Biochemist: What is the target, and where does the binder sit?

Structural biologist: The target is LYR motif-containing protein 9, and the binder, a nanobody, is modelled against a site formed by its helices. Every structure and outcome here comes from computed models of the complex, with nothing measured.

Biochemist: The target sequence is: MAPLRGAELVQTPLQLYRYLLRCCRQLPTKGIQEHYKHAVRQSFQVHSDEDNPERIQQIIRRAIEDADWIMNKYKKQN

The starting nanobody, numbered sequentially along its chain, is: QVQLVESGGGLVQAGDSLRLACAASGITVSSYTMGWFRQAPGKEREYIARINSSGGITYYADSVKGRYTISRDNAKNTAYLQMNSLKPEDTANYYCAASRLEWLAVLEGDYAYWGQGTQVTVSS

Structure prediction before any mutation:
């Protein structure tokens, strides 16, 4: 399940990066936002030379699943 | 039932290296993100490293980047933390943890399973 509108439209690493940063902005505190922004930045840097299309789509799918879980964990705090 | 058991802690001198191990049962290490945290006396628990389930891709906190290496041995169902160039400020209780998240497991609440910790003490 996607935490924000447009998850189904994410097809590229850059679109994923932007989507995940949008998700981070919805988290309840600056501290939590900054921890997850750092994780997003590291993940993007690590995967920047991946060029296998199937691997890219697997990465995108799993990152969106992670974001959904994290966002759902915090929604009762808002 | 899931169990994570850390080992390899001890007393070492500044500049030494030490290798921690985290033996898992009840989960398959290759299906989880394995992480390491540490807690120094009087401080909050600090995330230090993780290795994701796919491809063995690794991430590090800035405080340990370049000195620590996380790895795993899927045949032994064990994760490892190699700690080099140890400093007195690395003195802490070190915890292994496991998460079902793949990419974004960086806070304590992202990890479902925890070990009991192993003490590392670095003397000057």
């Amino acid at each position: 399940m996607a935490p924000l509108r447009g998850a189904e439209l994410v097809q590229t690493p850059l679109q994923l990066y932007r989507y995940l940063l949008r998700c981070c902005r919805q988290l309840p505190t600056k501290g939590i936002q900054e921890h997850y922004k750092h994780a997003v930045r590291q993940s993007f840097q690590v995967h920047s030379d991946e060029d296998n299309p199937e691997r890219i789509q697997q990465i995108i799918r799993r990152a969106i699943e992670d974001a959904d879980w994290i966002m759902n964990k915090y929604k009762k705090q808002n | 039932q899931v169990q994570l058991v850390e080992s390899g802690g001890g007393l070492v001198q500044a500049g030494d290296s030490l290798r921690l191990a985290c033996a898992a049962s009840g989960i398959t290490v290759s299906s989880y993100t394995m992480g390491w945290f540490r807690q120094a006396p009087g401080k909050e628990r600090e995330y230090i490293a993780r290795i994701n389930s796919s491809g063995g891709i690794t991430y590090y906190a800035d405080s340990v980047k370049g000195r620590y290496t996380i790895s795993r041995d899927n045949a032994k169902n064990t994760a490892y933390l190699q700690m080099n160039s140890l400093k007195p400020e690395d003195t802490a209780n070190y915890y292994c943890a496991a998460s079902r998240l793949e990419w974004l497991a960086v806070l304590e609440g992202d990890y479902a399973y925890w070990g009991q910790g192993t003490q590392v003490t670095v003397s000057s």

What touches what?

Structural biologist: The binder's CDR3 loop dominates. Its backbone hydrogen-bonds to target Asp66, while its Leu101, Trp103, Leu104, Val106 and Leu107 lie against the helices. CDR2 reaches the stretch from target Gln42 to His47. Each mutant is compared with the baseline, the best design so far.

Biochemist: What do R100Q, E102Y, L104Y and G109D do together?

Structural biologist: They give a predicted gain and become the baseline. In CDR3, Tyr104 reaches target Leu20 and Ala63, and Asp109 forms a salt bridge with target Lys73. Binder position 100 loses its backbone hydrogen bond to target Arg62, and position 102 its salt bridge there. The new packing and charge pair may outweigh those losses, but no single mutation can take the credit.

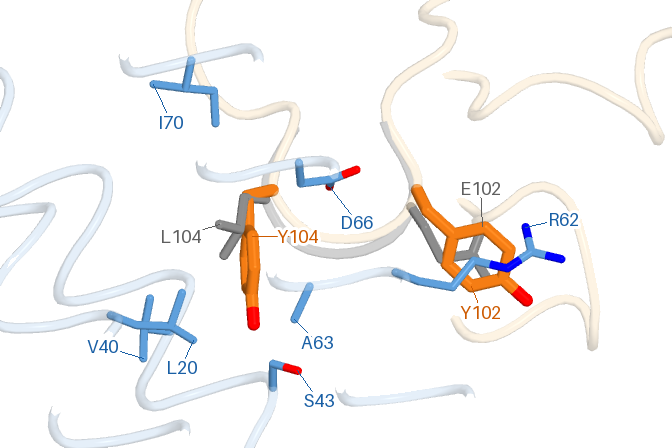
L104Y and E102Y near target Leu20, Arg62 and Asp66, with old side chains gray, new ones orange and target residues blue. These views use one predicted model apiece and draw its polar contacts as dashes; the text follows the consensus of the predictions, so the two can differ.

Biochemist: And D110V, further along CDR3?

Structural biologist: That mutant is expected to be a much weaker binder. Binder Asp110 hydrogen-bonds to target Tyr36 and pairs with target Lys73. Valine can do neither, and the nanobody shifts position, suggesting that the carboxylate anchors the loop.

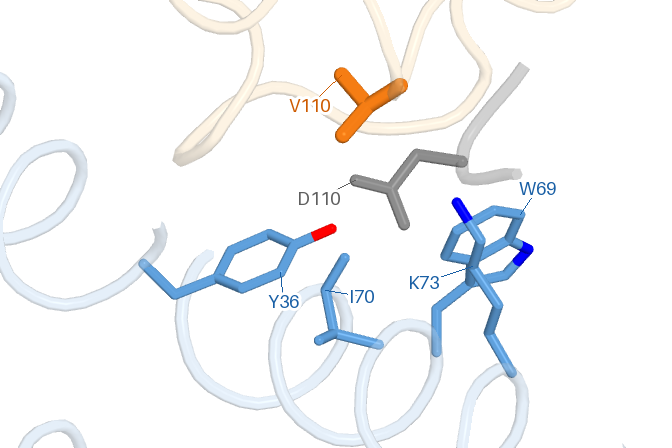
D110V beside target Tyr36, Ile70 and Lys73.

Biochemist: What about R50Y, L101H, Y104H and D109E?

Structural biologist: The predicted loss is large. The models cannot place this mutant reliably, so its contacts are unknown. Polar histidines may poorly replace the hydrophobic packing of binder Leu101 and Tyr104, though the CDR2 change at 50 or the longer acid at 109 could also matter.

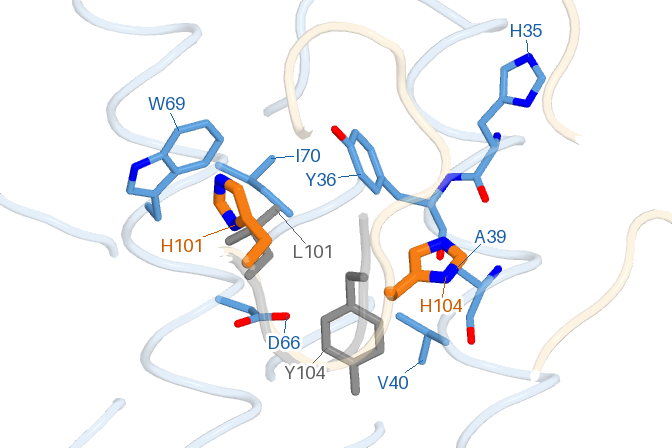
Y104H and L101H laid onto the baseline pose, near target Val40, Asp66 and Trp69.

Biochemist: How does W103Y fare?

Structural biologist: It is predicted to stabilize the complex and is carried forward. Like tryptophan, binder Tyr103 rests against target His47, Ile59, Arg62 and Ala63, but it hydrogen-bonds to His47 instead of the Ile59 backbone. Binder Tyr104 also gains a hydrogen bond to target Ser43. Perhaps the smaller ring lets both side chains settle better.

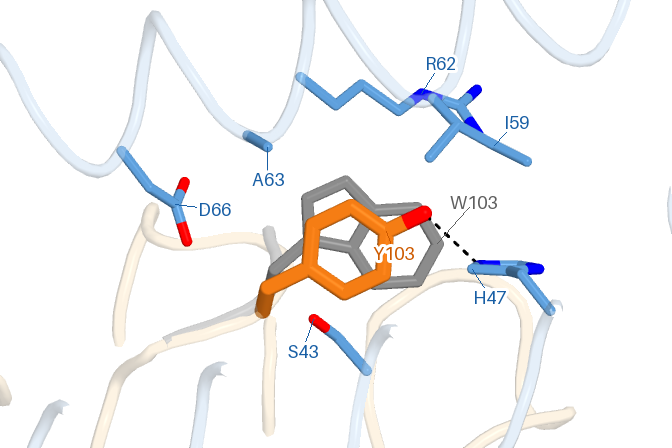
W103Y among target Ser43, His47, Ile59 and Arg62.

Biochemist: And its neighbour, with Y104I?

Structural biologist: A predicted loss. Isoleucine still touches target Ala39 and Val40 but lacks the tyrosine's contacts with target Leu20, Tyr36, Ser43 and Ala63. A short, branched side chain seems to fill this space less well than a ring.

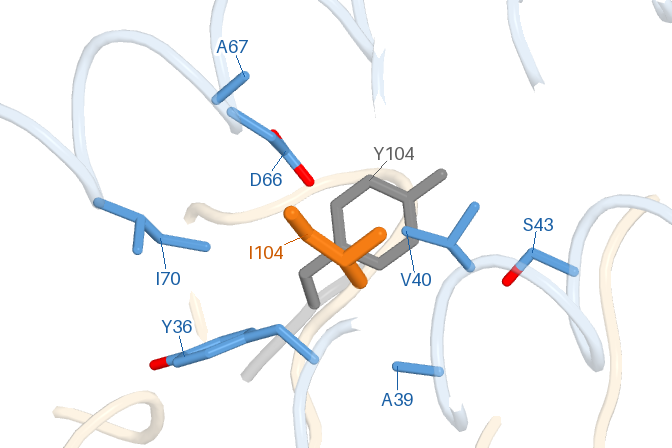
Y104I near target Ala39, Val40 and Ile70.

Biochemist: What does I57P do in CDR2?

Structural biologist: Predicted binding is about the same, so the baseline stands. Proline keeps the nonpolar contact with target Val46 and adds target His47, while binder Tyr103 loses its hold on that histidine. These changes may offset each other.

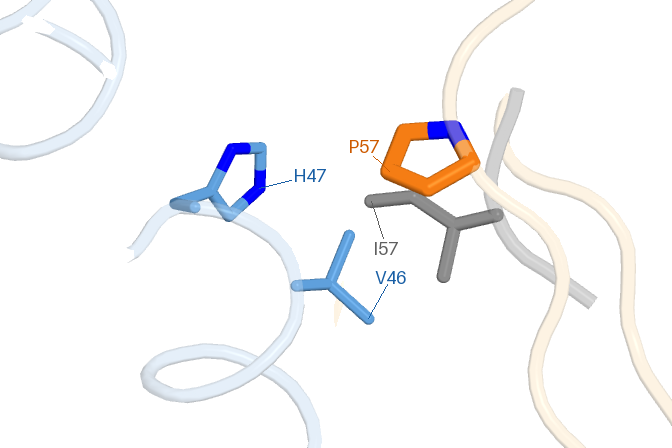
I57P beside target Val46 and His47.

Biochemist: Suppose T58D, Y59F, Y102V and Y103H come together?

Structural biologist: No clear change is predicted, and none is kept. In CDR2, Asp58 makes no lasting contact and Phe59 lies along target Gln42, Ser43 and Val46. Binder His103 leaves target His47 and Ile59 but stays against target Arg62 and Ala63. Binder positions 102 and 103 both retain their backbone hydrogen bonds to target Asp66, which may explain the tolerance.

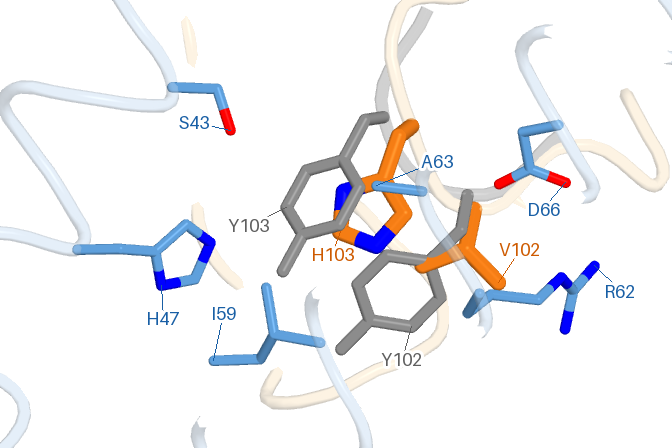
Y103H and Y102V near target His47, Arg62 and Asp66.

Biochemist: What happens with L101G?

Structural biologist: It is predicted to destabilize the complex. Binder Leu101 covers target Asp66, Trp69 and Ile70, whereas glycine only grazes the first two. Removing the side chain probably uncovers a hydrophobic patch and may loosen the loop.

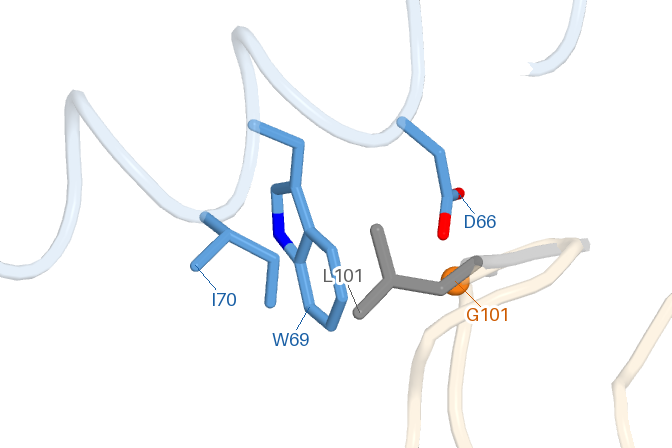
L101G opposite target Asp66, Trp69 and Ile70.

Biochemist: And Y104F?

Structural biologist: Expected binding holds level, and tyrosine stays. Phenylalanine cannot hydrogen-bond to target Ser43, yet it still reaches target Leu20 and Ala63. Set beside the isoleucine result, this suggests that the ring matters more than the hydroxyl.

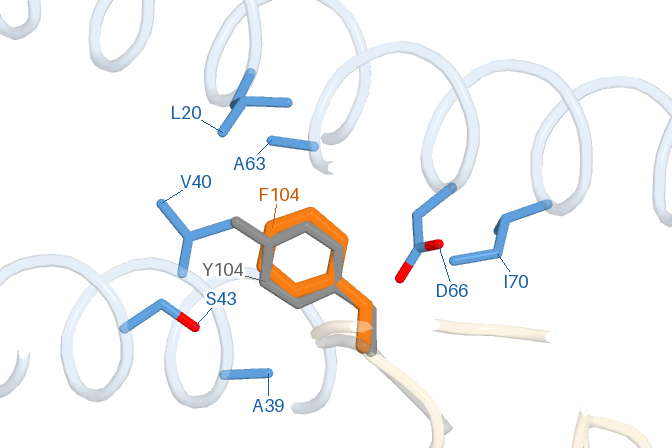
Y104F among target Leu20, Val40, Ser43 and Ala63.

Biochemist: What about N52G, in CDR2?

Structural biologist: This mutant is expected to be a stronger binder and becomes the baseline. Neither asparagine nor glycine keeps any contact with the target. Elsewhere, binder Val106 regains target Ala39, while the hydrogen bonds from binder Tyr102 to target Arg62 and binder Tyr103 to target His47 disappear. The contacts do not explain the gain.

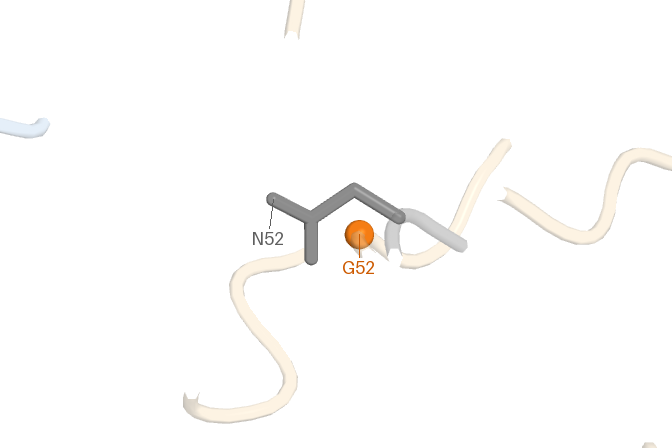
N52G, with no target residue near enough to be drawn.

Biochemist: How does Y104F behave on this baseline?

Structural biologist: Again the prediction is essentially unchanged, and tyrosine remains. Both rings touch target Leu20, Ala39, Val40, Ala63 and Asp66, a largely nonpolar lining that apparently has little need of a hydroxyl.

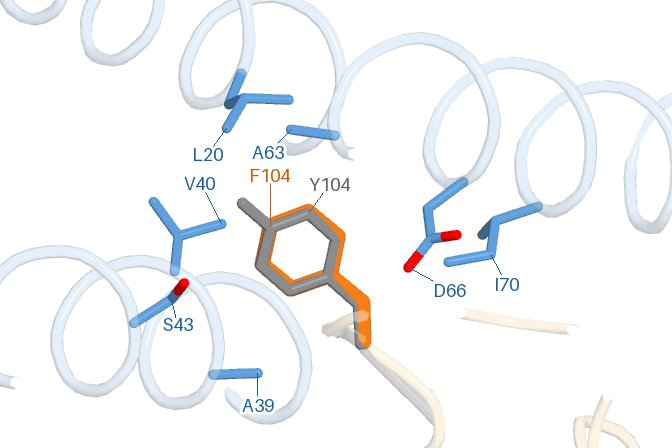
Y104F with target Leu20, Ala39, Val40 and Asp66.

Biochemist: And the same exchange at 102, Y102F?

Structural biologist: Neither a gain nor a loss is predicted, so it is not adopted. Either ring lies against target Arg62 and Asp66, and the hydrogen bond to Asp66 comes from the binder's backbone, so it survives removal of the hydroxyl.

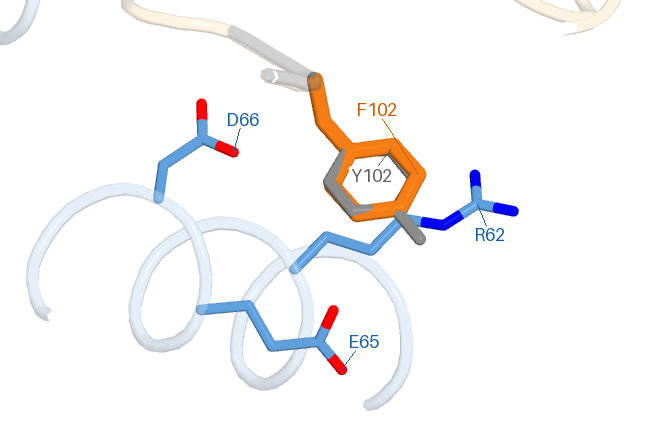
Y102F beside target Arg62, Glu65 and Asp66.

Biochemist: What comes of Y59W, L101F, Y102I and V106L?

Structural biologist: They are predicted to destabilize the complex severely. No dependable binding arrangement emerges. Binder positions 59, 101 and 106 already touch the helices and all grow larger, so crowding is plausible, but the cause cannot be isolated.

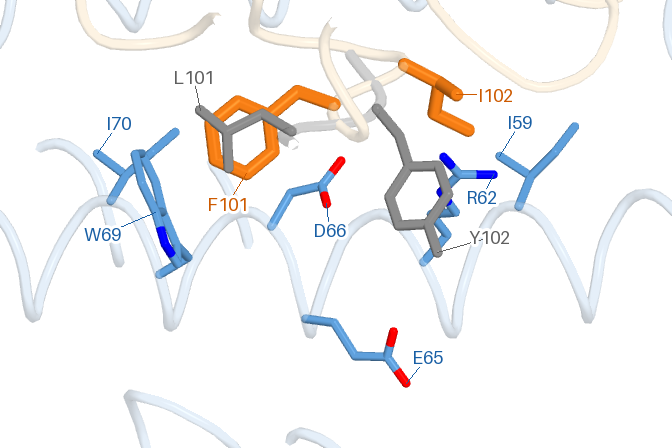
Y102I and L101F with target Arg62, Asp66, Trp69 and Ile70.

Biochemist: And Y59Q alone?

Structural biologist: It is expected to bind about as well as the baseline, which is retained. Binder Tyr59 lies on target Gln42, Ser43 and Val46, while glutamine merely brushes them. That CDR2 packing seems to contribute little.

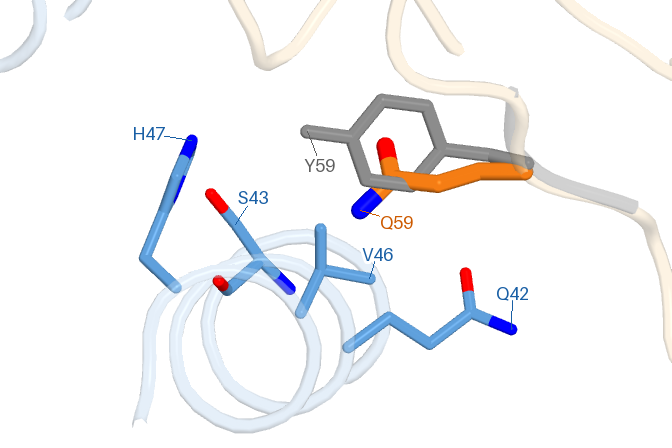
Y59Q near target Gln42, Ser43 and Val46.

Biochemist: How about Y102E, Y103F, Y104L and L107Y?

Structural biologist: A large predicted loss. Binder Glu102 forms a salt bridge with target Arg62, and binder Phe103 packs broadly, but binder Leu104 falls short of target Leu20 and Ala63. Binder Tyr107 abandons target Ile32 and Tyr36, and the whole nanobody moves. Poorer fit at 104 or 107 may be responsible, though the mutations cannot be separated.

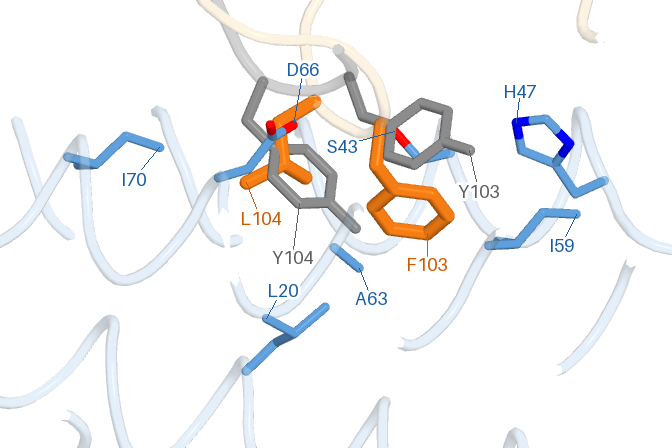
Y103F and Y104L among target Leu20, Ser43, His47 and Ala63.

Biochemist: What does Y103Q do?

Structural biologist: A weaker binder is expected. Glutamine keeps the backbone hydrogen bond to target Asp66 but loses the ring's packing against target His47, Ile59, Arg62 and Ala63. New hydrogen bonds elsewhere, including binder Ser54 to target Arg62, apparently do not make up for that buried surface.

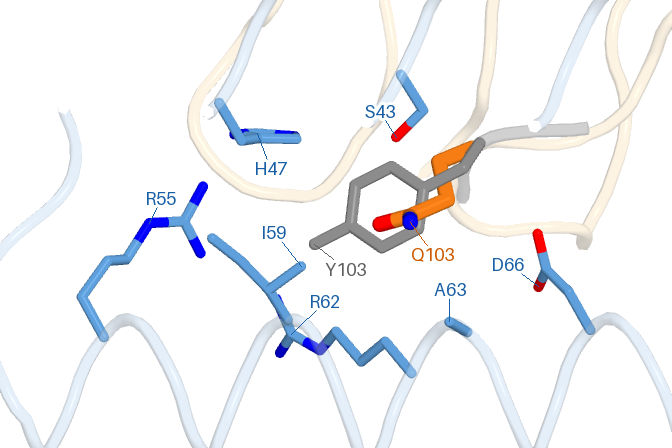
Y103Q near target His47, Ile59, Arg62 and Asp66.

Biochemist: And S54G, Y102E, Y103D and D109Y?

Structural biologist: Together they bring a steep predicted loss. Binder Gly54 is out of contact, and binder Glu102 pairs with target Arg62. Binder Asp103 hydrogen-bonds to target Ser43 and His47, but binder positions 103 and 104 lose their backbone bonds to target Asp66, perhaps through charge repulsion. Binder Tyr109 reaches target Tyr74 and Gln77, yet the salt bridges to target Lys73 vanish. Either disruption could contribute.

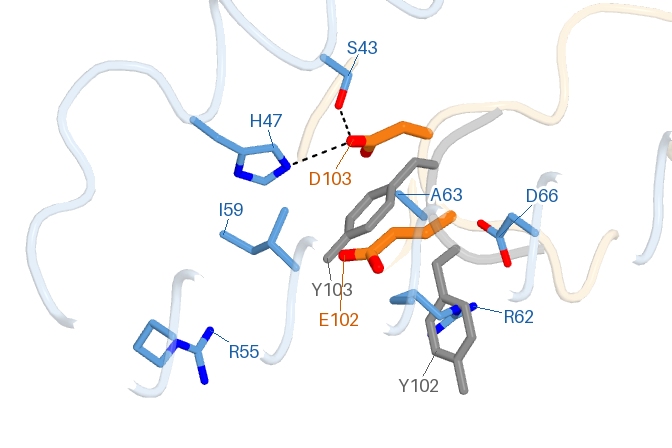
Y103D and Y102E with target Ser43, His47, Arg62 and Asp66.

Biochemist: Which design comes out best overall?

Structural biologist: The one carrying N52G, R100Q, E102Y, W103Y, L104Y and G109D. Its interface is modelled with confidence, and it is expected to be a much stronger binder than the starting nanobody.

Its sequence is: QVQLVESGGGLVQAGDSLRLACAASGITVSSYTMGWFRQAPGKEREYIARIGSSGGITYYADSVKGRYTISRDNAKNTAYLQMNSLKPEDTANYYCAASQLYYYAVLEDDYAYWGQGTQVTVSS

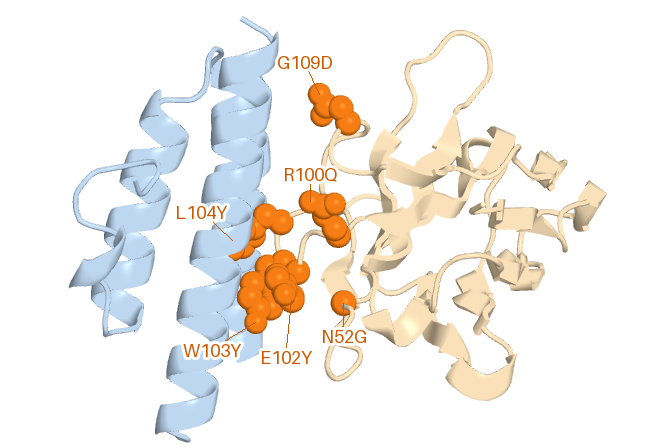
The final complex, with the target pale blue, the binder pale orange and side chains that differ from the start as orange spheres.

Biochemist: So what does this target want from a binder?

Structural biologist: The predictions favor a CDR3 whose backbone at 102 to 104 hydrogen-bonds to target Asp66, with hydrophobic packing around it. That means leucine at 101 against target Trp69 and Ile70, a ring at 103 with tyrosine preferred over tryptophan, and tyrosine or phenylalanine at 104 reaching target Leu20. They also favor binder Asp110 engaging target Tyr36 and Lys73. Binder Val106, Leu107 and Asp109 complete that end of the interface, though none is varied alone. Glycine is preferred at binder position 52 for unclear reasons, while 57, 59 and 102 tolerate some change.

The predictions disfavor glycine at 101, glutamine at 103, isoleucine at 104 and especially valine at 110, each of which removes packing or a polar anchor from CDR3.